The target is a TF-B3 domain-containing protein from wheat (Triticum aestivum).

Target sequence: MASLEGFEFFEIVIKKSCSRQRLPDKFAKMLAGREPQKVKLREAGSRSRRLWDVSMVFDGEGHMYLGPGWEHFARAHDLKLGHFLVFRYDCDAMFTVKMFDNTMCCMYY

Starting binder sequence: GRREYSPRTAAYLALAYVLLSKRGKSIDEAIEILASLRPGEARDEYARILREHEAEDISGRGVEAFSDPEYLERLLRAVRSIIEAFQ

This is the structural model for those sequences.
């Protein structure tokens, strides 16, 4: 049985605001039959212990998303086009998210 | 182990992402391009590619390579070596 502990994936923010965040199909396949209804998000390296509650949802084609609650996380961090996100999944239905803004990518001079 | 992502590492990974997803590069071609660039140059090239595609619907979700642990490890190893070479 393959372990999902520490599974990492990356995404580029492609829209100014987004009500949901698609998860990789490979991740969804590895989770099949064990999908939590809700997950928690936390900031990588944050001094805050704040957690965001986010629901996992599927569309009619079986694609998996972070749905209700994702926009609150995205808005709280002012995620913009070209920002780079690193997700790491932990066994307790937890995503740790590391975010890189435009000062790292130099996209908004 | 757990990976830590420095801003320099992120710049190279962001560039690799768009090279693989938007420029049709193989992982070997992408690594070769990364090795030719300093971290600041990698950030600039990433920004340039994104600007070129702003008028297009950028529909990229994670590229297959970024969701495949073996390919991701290859990319990270290559990026680590590139960064160390500039030390």
């Amino acid at each position: 049985m393959a372990s999902l502990e520490g599974f990492e994936f990356f995404e580029i923010v492609i829209k100014k605001s987004c009500s949901r965040q698609r998860l990789p199909d490979k991740f969804a396949k590895m989770l099949a039959g064990r999908e939590p209804q809700k997950v928690k998000l936390r900031e990588a390296g944050s001094r805050s212990r704040r957690l965001w509650d986010v629901s996992m949802v599927f569309d009619g084609e079986g694609h998996m998303y972070l749905g209700p609650g994702w926009e609150h996380f995205a808005r709280a961090h002012d995620l913009k086009l070209g920002h780079f996100l690193v997700f790491r999944y932990d066994c307790d239905a937890m995503f740790t998210v590391k975010m890189f803004d435009n000062t790292m990518c130099c996209m908004y001079y | 182990g757990r990976r830590e992502y420095s801003p320099r590492t992120a710049a190279y990974l962001a560039l690799a992402y768009v090279l693989l997803s938007k420029r049709g590069k193989s992982i070997d071609e992408a690594i070769e391009i990364l090795a030719s660039l300093r971290p600041g140059e990698a950030r600039d090239e990433y920004a340039r590619i994104l600007r070129e595609h702003e008028a297009e619907d950028i529909s990229g979700r994670g590229v297959e390579a970024f969701s495949d642990p073996e390919y991701l490890e290859r990319l990270l190893r290559a990026v680590r070596s590139i960064i160390e070479a500039f030390q």

Every structure and binding outcome described here comes from computation, not from experiment.

## Design 1: P7G+A14G+R61M

With P7G+A14G+R61M, predicted affinity fell relative to the starting binder, the first reference. In binder helix 1, A14 had rested against target F84, whereas G14 only grazed F84 and M104. Position 7 stayed marginal, and position 61 made no lasting contact in either form. Losing the alanine methyl may have loosened the packing, and two new glycines may have destabilized the helix.

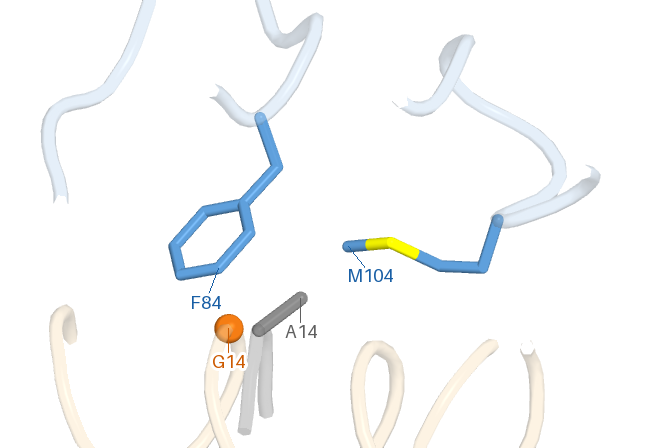
Binder mutation A14G near target F84 and M104, with the old side chain gray, the new one orange and target residues blue. The close-ups each come from a single predicted structure, whose polar contacts are dashed; some don't hold up in repeat predictions, and the text doesn't count them.

## Design 2: R3T+A10G+G62Y

R3T+A10G+G62Y underperformed badly in silico, and the binder could not be placed reliably. In the reference, binder R3 formed a salt bridge with target E8, A10 lay against target F100 and M104, and G62 skimmed target E11. A lost charge, a lost methyl or new bulk in helix 4 could each have been responsible.

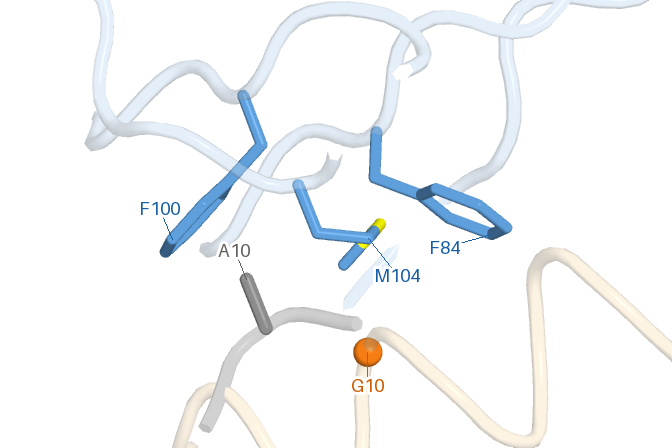
Binder mutation A10G with target F84, F100 and M104.

## Design 3: R43F+Y46F

The modelled interface deteriorated sharply with R43F+Y46F, leaving no trustworthy binding geometry. Both positions lie in binder helix 3, where R43 had contacted target M104, and Y46 had covered target I12 while hydrogen-bonding to the backbone of G82. Phenylalanine lacks the hydroxyl for that bond, a plausible cost that could not be separated from the loss of arginine.

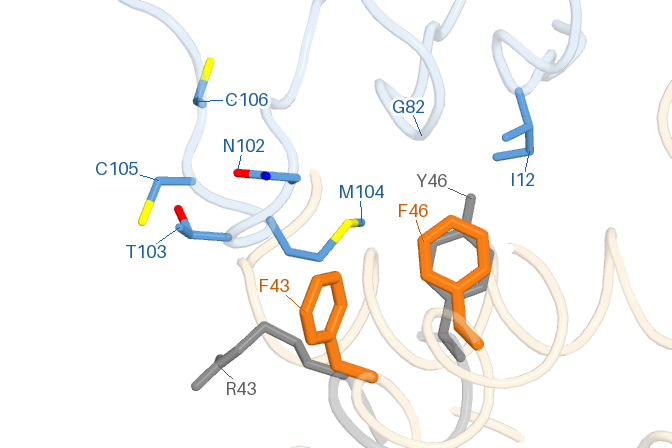
Binder mutations Y46F and R43F with target residues including I12, G82 and M104.

## Design 4: L13F+A14L+L50F

L13F+A14L+L50F was predicted to be very harmful, and no dependable complex emerged. Binder L13 had fitted against target F10 and F84, A14 against F84, and L50 had just reached target G82. All three replacements were larger, so crowding is a reasonable inference, although hydrophobic side chains suit this aromatic surface in principle.

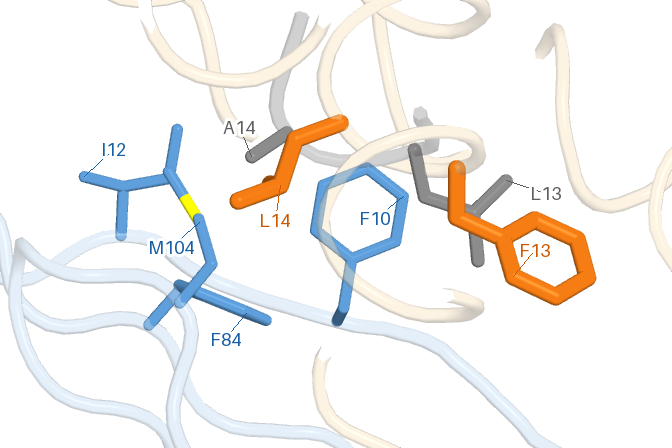
Binder mutations A14L and L13F with target F10, I12, F84 and M104.

## Design 5: A47Q+F66L

A47Q+F66L outperformed the starting binder in silico and became the reference. In binder helix 3, A47 had made no persistent contact, but the longer, polar Q47 hydrogen-bonded to the backbone of target N102. In helix 4, L66 preserved the contact with target F10 using a smaller side chain.

Elsewhere, binder P7 met target C106, Y17 met F10, and E64 gained a hydrogen bond to the backbone of target D25. These scattered gains suggest that the binder settled slightly differently, through either mutation or both.

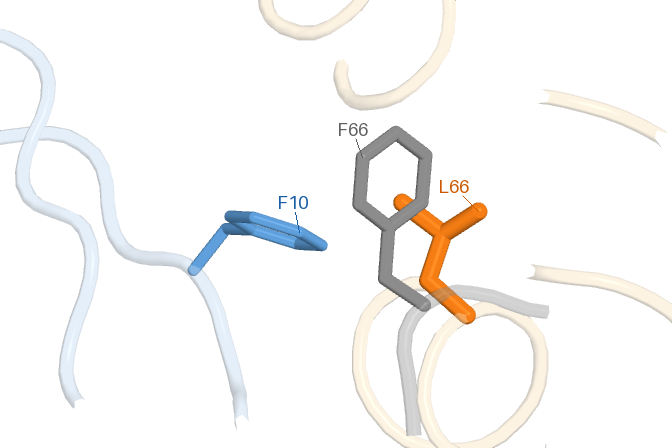
Binder mutation F66L beside target F10.

## Design 6: V63S

Predicted affinity rose with V63S, which was carried forward. In binder helix 4, V63 had leaned on target P24, whereas S63 hydrogen-bonded to target E11. Binder S67 now lay against P24, while Y17 gained contact with target F84 and L50 with G82. As the only mutation, serine accounted for the gain, probably because a small hydrogen-bond donor suited the neighbouring carboxylate and let nearby residues settle closer.

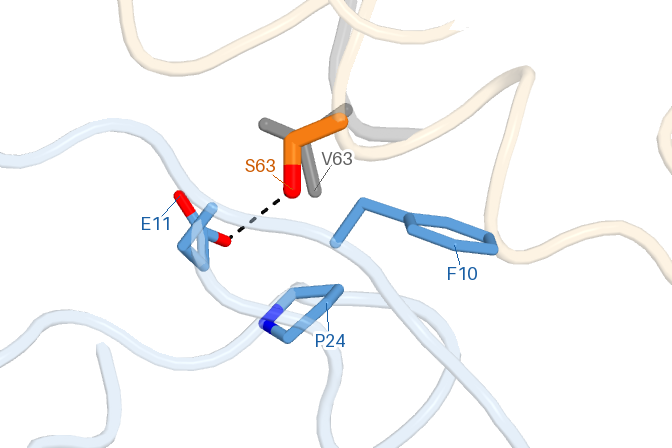
Binder mutation V63S with target F10, E11 and P24.

## Design 7: P7Y

P7Y was predicted to be harmless but brought no clear gain, so the reference stayed. Near the start of binder helix 1, proline had touched target C106, while tyrosine spread across F100, M104 and C105. However, binder Y17 lost contact with target F10, and S67 with target F7. The added packing may have been offset by these losses.

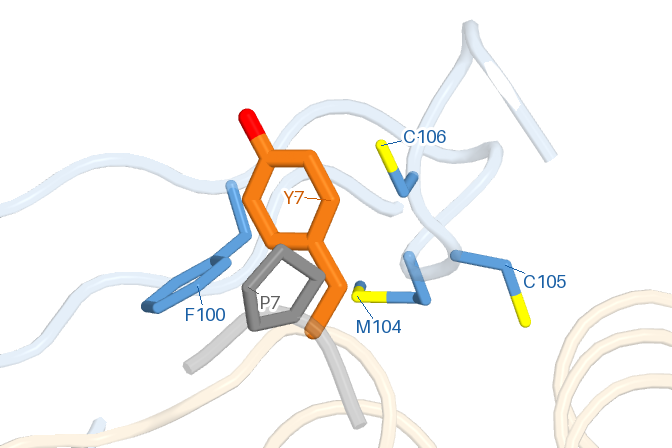
Binder mutation P7Y with target F100, M104, C105 and C106.

## Design 8: L13F+S67Q+L72D

The modelled interaction became much weaker with L13F+S67Q+L72D, and the binder's position was uncertain. Binder L13 and L72, from helices 1 and 5, had both contacted target F10, and S67 had sat against target F7 and P24. Aspartate at 72 would put a charge beside an aromatic ring, while the other mutations added bulk. L13F had also appeared in design 4, again with other mutations, so its own effect remained unknown.

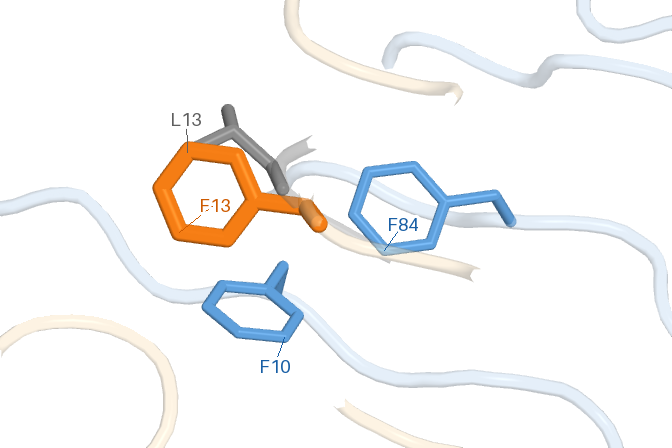
Binder mutation L13F beside target F10 and F84.

## Design 9: A11L+K25Y+A55P

The modelled interface improved with A11L+K25Y+A55P, and this design became the reference. In binder helix 1, L11 kept the contact with target M104 and offered it more hydrophobic surface. In a binder loop, P55 reached target L81, which alanine had not engaged. Binder position 25 stayed out of steady contact.

Binder A10 also gained target F84, while contacts from Y5 to target F100, Y17 to F84 and S67 to F7 disappeared. Nonpolar packing at 11 and 55 is a plausible source of the gain, but neither mutation was tested alone.

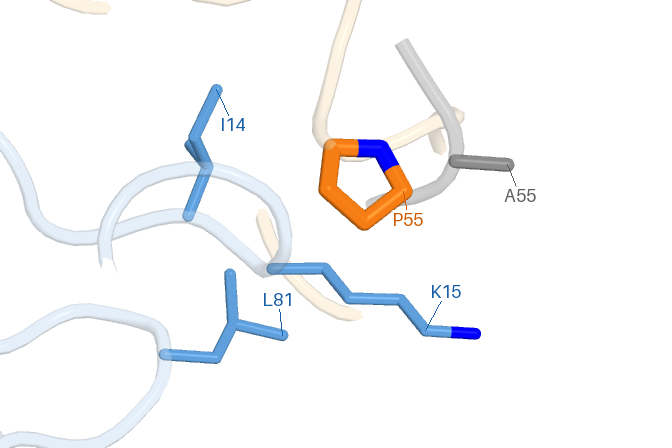
Binder mutation A55P with target I14, K15 and L81.

## Design 10: S6M+E64H

Predicted affinity fell steeply with S6M+E64H, and no reliable arrangement was found. Binder loop residue S6 had only brushed target F100. E64, in helix 4, had lain against target P24 and D25 and hydrogen-bonded to the backbone of D25 and K26. A carboxylate is well suited to accepting bonds from backbone NH groups, and histidine may have been unable to reproduce them.

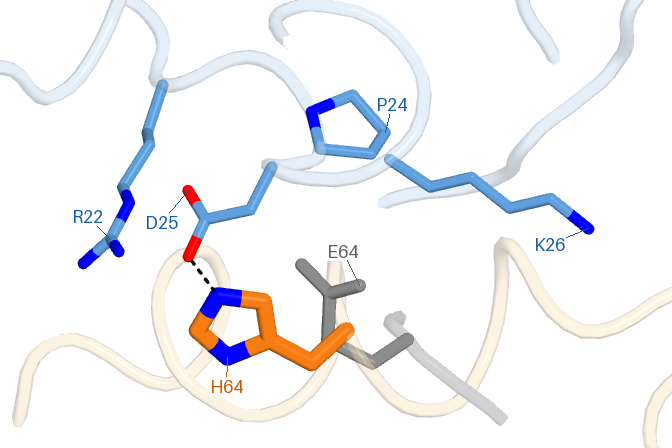
Binder mutation E64H with target R22, P24, D25 and K26.

## Design 11: A10S+E64I+D68E

A10S+E64I+D68E strongly underperformed the reference in silico. Binder S10 retained the contacts with target F84 and F100, though it brought a hydroxyl to a nonpolar patch. I64 lost all the steady contacts of glutamate, and S67 parted from target K26. In the adjoining binder loop, E68 formed a salt bridge with K26, which aspartate had hardly reached. That ion pair apparently could not repay the losses.

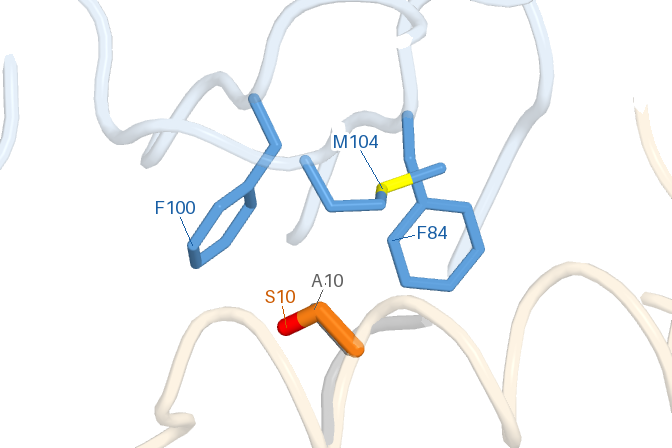
Binder mutation A10S with target F84, F100 and M104.

## Design 12: S63H

S63H left predicted affinity essentially unchanged and was not kept. Binder S63 had by now been hydrogen-bonding to both target E11 and the backbone of F10. Histidine instead lay against target F9, R22, L23 and P24 and bonded to the backbone of R22, while binder S67 moved from target K26 to F7 and P24. Both residues offered polar bonds that valine could not, which may explain their similar performance.

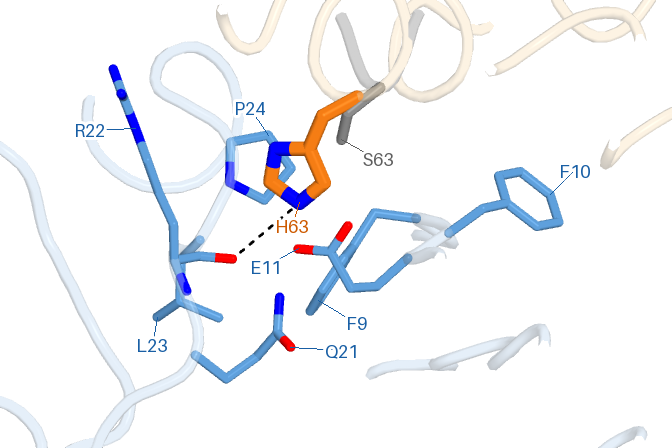
Binder mutation S63H with target residues including F9, E11, R22 and P24.

## Design 13: Q47E

The modelled interaction weakened with Q47E. Binder Q47 had hydrogen-bonded to the backbone of target N102, whereas E47 scarcely touched that residue. The two side chains are nearly the same size, but only the amide can donate a hydrogen bond, so the likely partner was a backbone carbonyl. A new salt bridge between binder E4 and target K98 did not compensate.

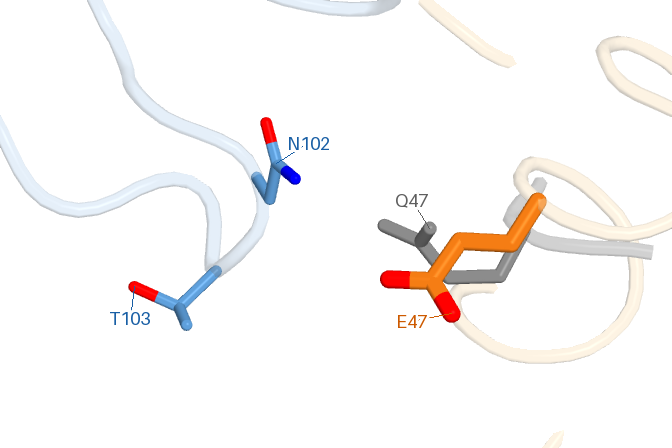
Binder mutation Q47E beside target N102 and T103.

## Design 14: R3E+Y17R

R3E+Y17R caused a large drop in predicted affinity. Binder R3, by now only lightly touching target E8, gave way to a glutamate with no lasting contact. In helix 1, Y17 had lain across target E11 and I12 and hydrogen-bonded to E11. Arginine kept I12 and formed a salt bridge with E11, but binder Y5 lost its packing against target E8, and S63 its bond to the F10 backbone. The ring may have supported a fit that flexible arginine could not, although the charge reversal near E8 may also have mattered.

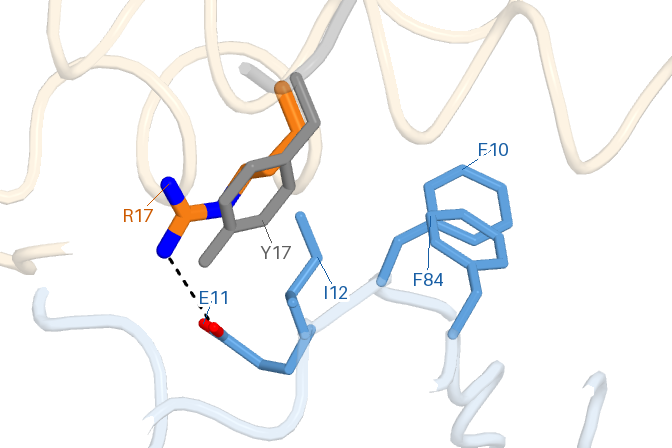
Binder mutation Y17R with target F10, E11, I12 and F84.

## Design 15: S6D+Y17A+Y46F

S6D+Y17A+Y46F made the modelled interface deteriorate greatly. Binder position 6 remained peripheral. A17 lost target E11 and hardly reached I12, while F46 retained M104 but lost I12, G82 and the backbone hydrogen bond. Both tyrosines had covered target I12, so replacing them together probably stripped this patch of its packing and its polar anchors.

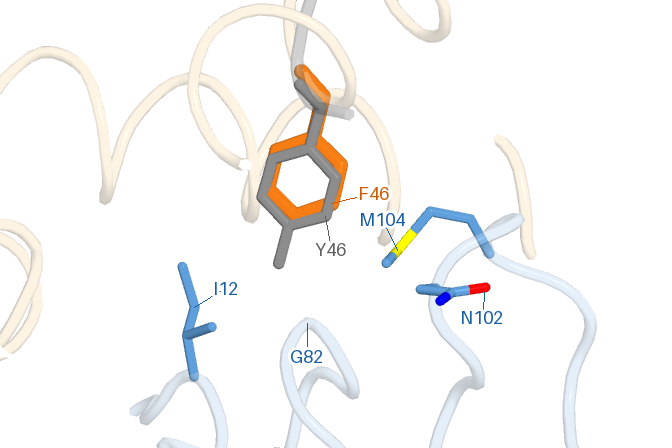
Binder mutation Y46F with target I12, G82, N102 and M104.

## Design 16: A10W+E64K+S67E

A10W+E64K+S67E was predicted to be severely harmful, with no credible docking geometry. Tryptophan was probably too large for the space that binder A10 occupied against target F84 and F100. Lysine at 64 could not accept the backbone hydrogen bonds that glutamate had made. Glutamate at 67 might have paired with target K26, which S67 had touched, but the model gave no evidence of this.

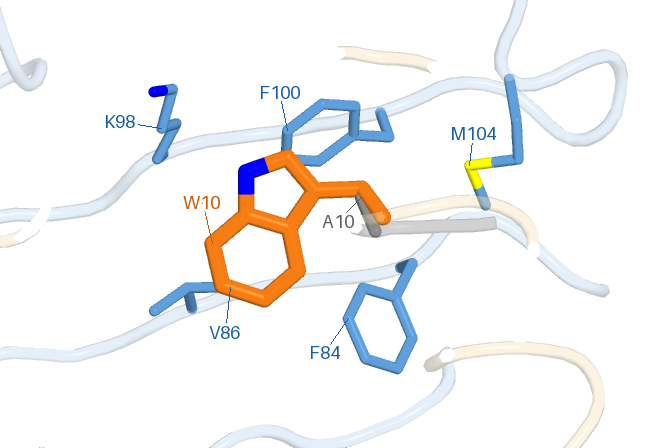
Binder mutation A10W with target residues including F84, F100 and M104.

## Design 17: R43V+E56D+L66S

With R43V+E56D+L66S, the modelled interaction grew far weaker. Binder V43 touched target C105 but gave up the arginine's hydrogen bond to the T103 backbone. Loop residue D56 gained a salt bridge with target K15. S66 still touched target F10 and bonded to its backbone, while binder S63 lost its own bond there, Y5 lost F10 and A14 lost target M104. Thinner hydrophobic cover on F10 and the missing T103 bond may have outweighed the new polar contacts.

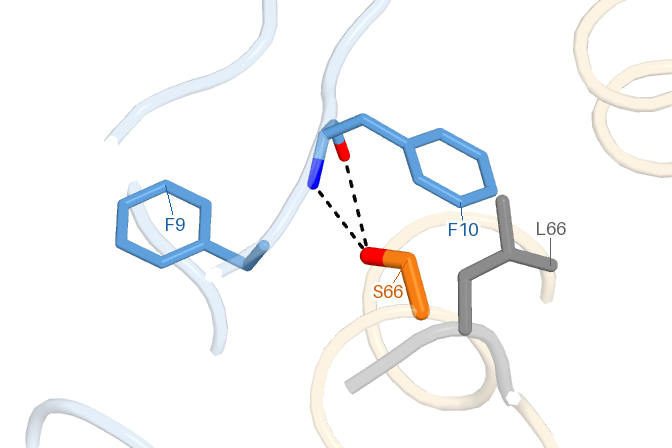
Binder mutation L66S beside target F9 and F10.

## Design 18: A10L+E64R

Predicted affinity fell markedly with A10L+E64R. Binder L10 added target M104 to its contacts with F84 and F100, but Y5 lost its hydrogen bond and packing with target E8, perhaps displaced by the extra bulk. R64 made only glancing contact with target D25, despite their opposite charges, and the backbone bonds vanished. Those bonds seem to have mattered more than charge matching, though A10L confounded the comparison.

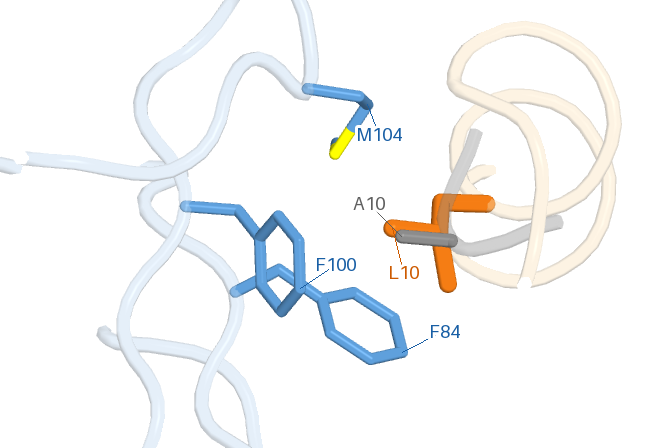
Binder mutation A10L with target F84, F100 and M104.

## Design 19: Y46F+L66Y

Y46F+L66Y underperformed by a wide margin in silico. Binder F46 still contacted target I12 and M104 but lost G82 and its backbone hydrogen bond. Y66 lay against target F10 as leucine had, so the contacts showed no obvious fault there. The missing hydroxyl at 46 was the clearest change, although a larger residue at 66 may have contributed.

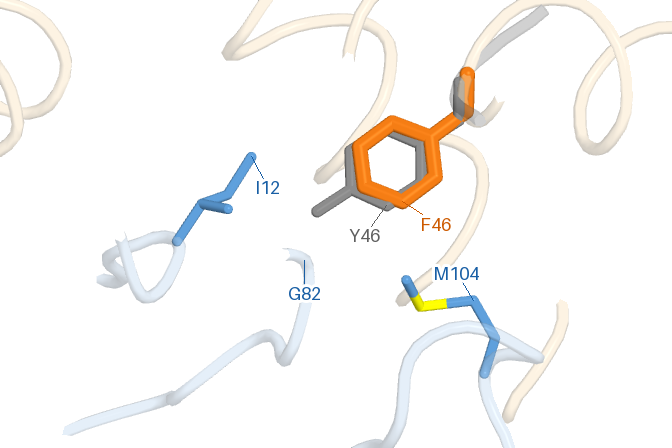
Binder mutation Y46F with target I12, G82 and M104.

## The resulting binder

Design 9 was the best overall, combining A11L+K25Y+A47Q+A55P+V63S+F66L. It far outperformed the starting binder in silico, and its interface was predicted with confidence.

Final binder sequence: GRREYSPRTALYLALAYVLLSKRGYSIDEAIEILASLRPGEARDEYQRILREHEPEDISGRGSEALSDPEYLERLLRAVRSIIEAFQ

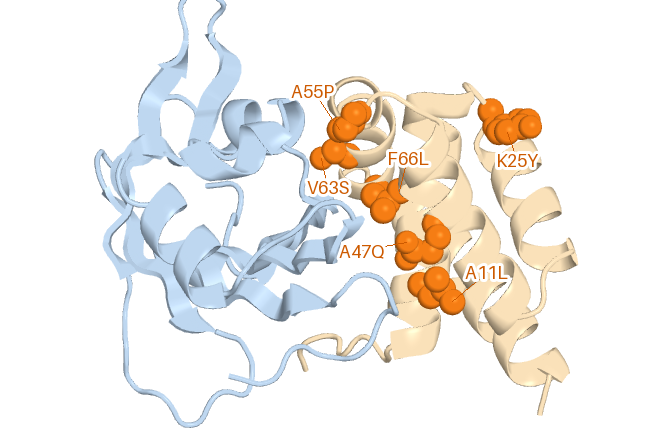
The whole final complex, with the target pale blue, the binder pale orange and side chains that differ from the start as orange spheres.

## What the target wants from a binder

The predictions favor close nonpolar packing on target F10, F84, F100 and M104. Binder Y5 and leucines 13, 66 and 72 surrounded F10, alanines 10 and 14 sat against F84, and L11 met M104. P55 extended the packing to target L81. Tyrosine was favored at binder positions 17 and 46, where the rings covered target I12 and the hydroxyls could bond to E11 and the G82 backbone.

Around this core, the models favor hydrogen bonds, many of them to the target backbone. These call for binder glutamine at 47 for target N102, arginine at 43 for T103, and glutamate at 64 for D25 and K26. Position 63 preferred serine or histidine to valine, while position 7 tolerated either proline or tyrosine.

The predictions argue against glutamate at binder position 47, glycine or extra bulk at 10 and 14, phenylalanine at 13 or 46, polar replacements at 66 and 72, and giving up Y17 or E64. New salt bridges did not rescue designs that had lost packing or backbone bonds. Only the preferences at 7, 47 and 63 rest on single mutations; the others are inferences from combined changes.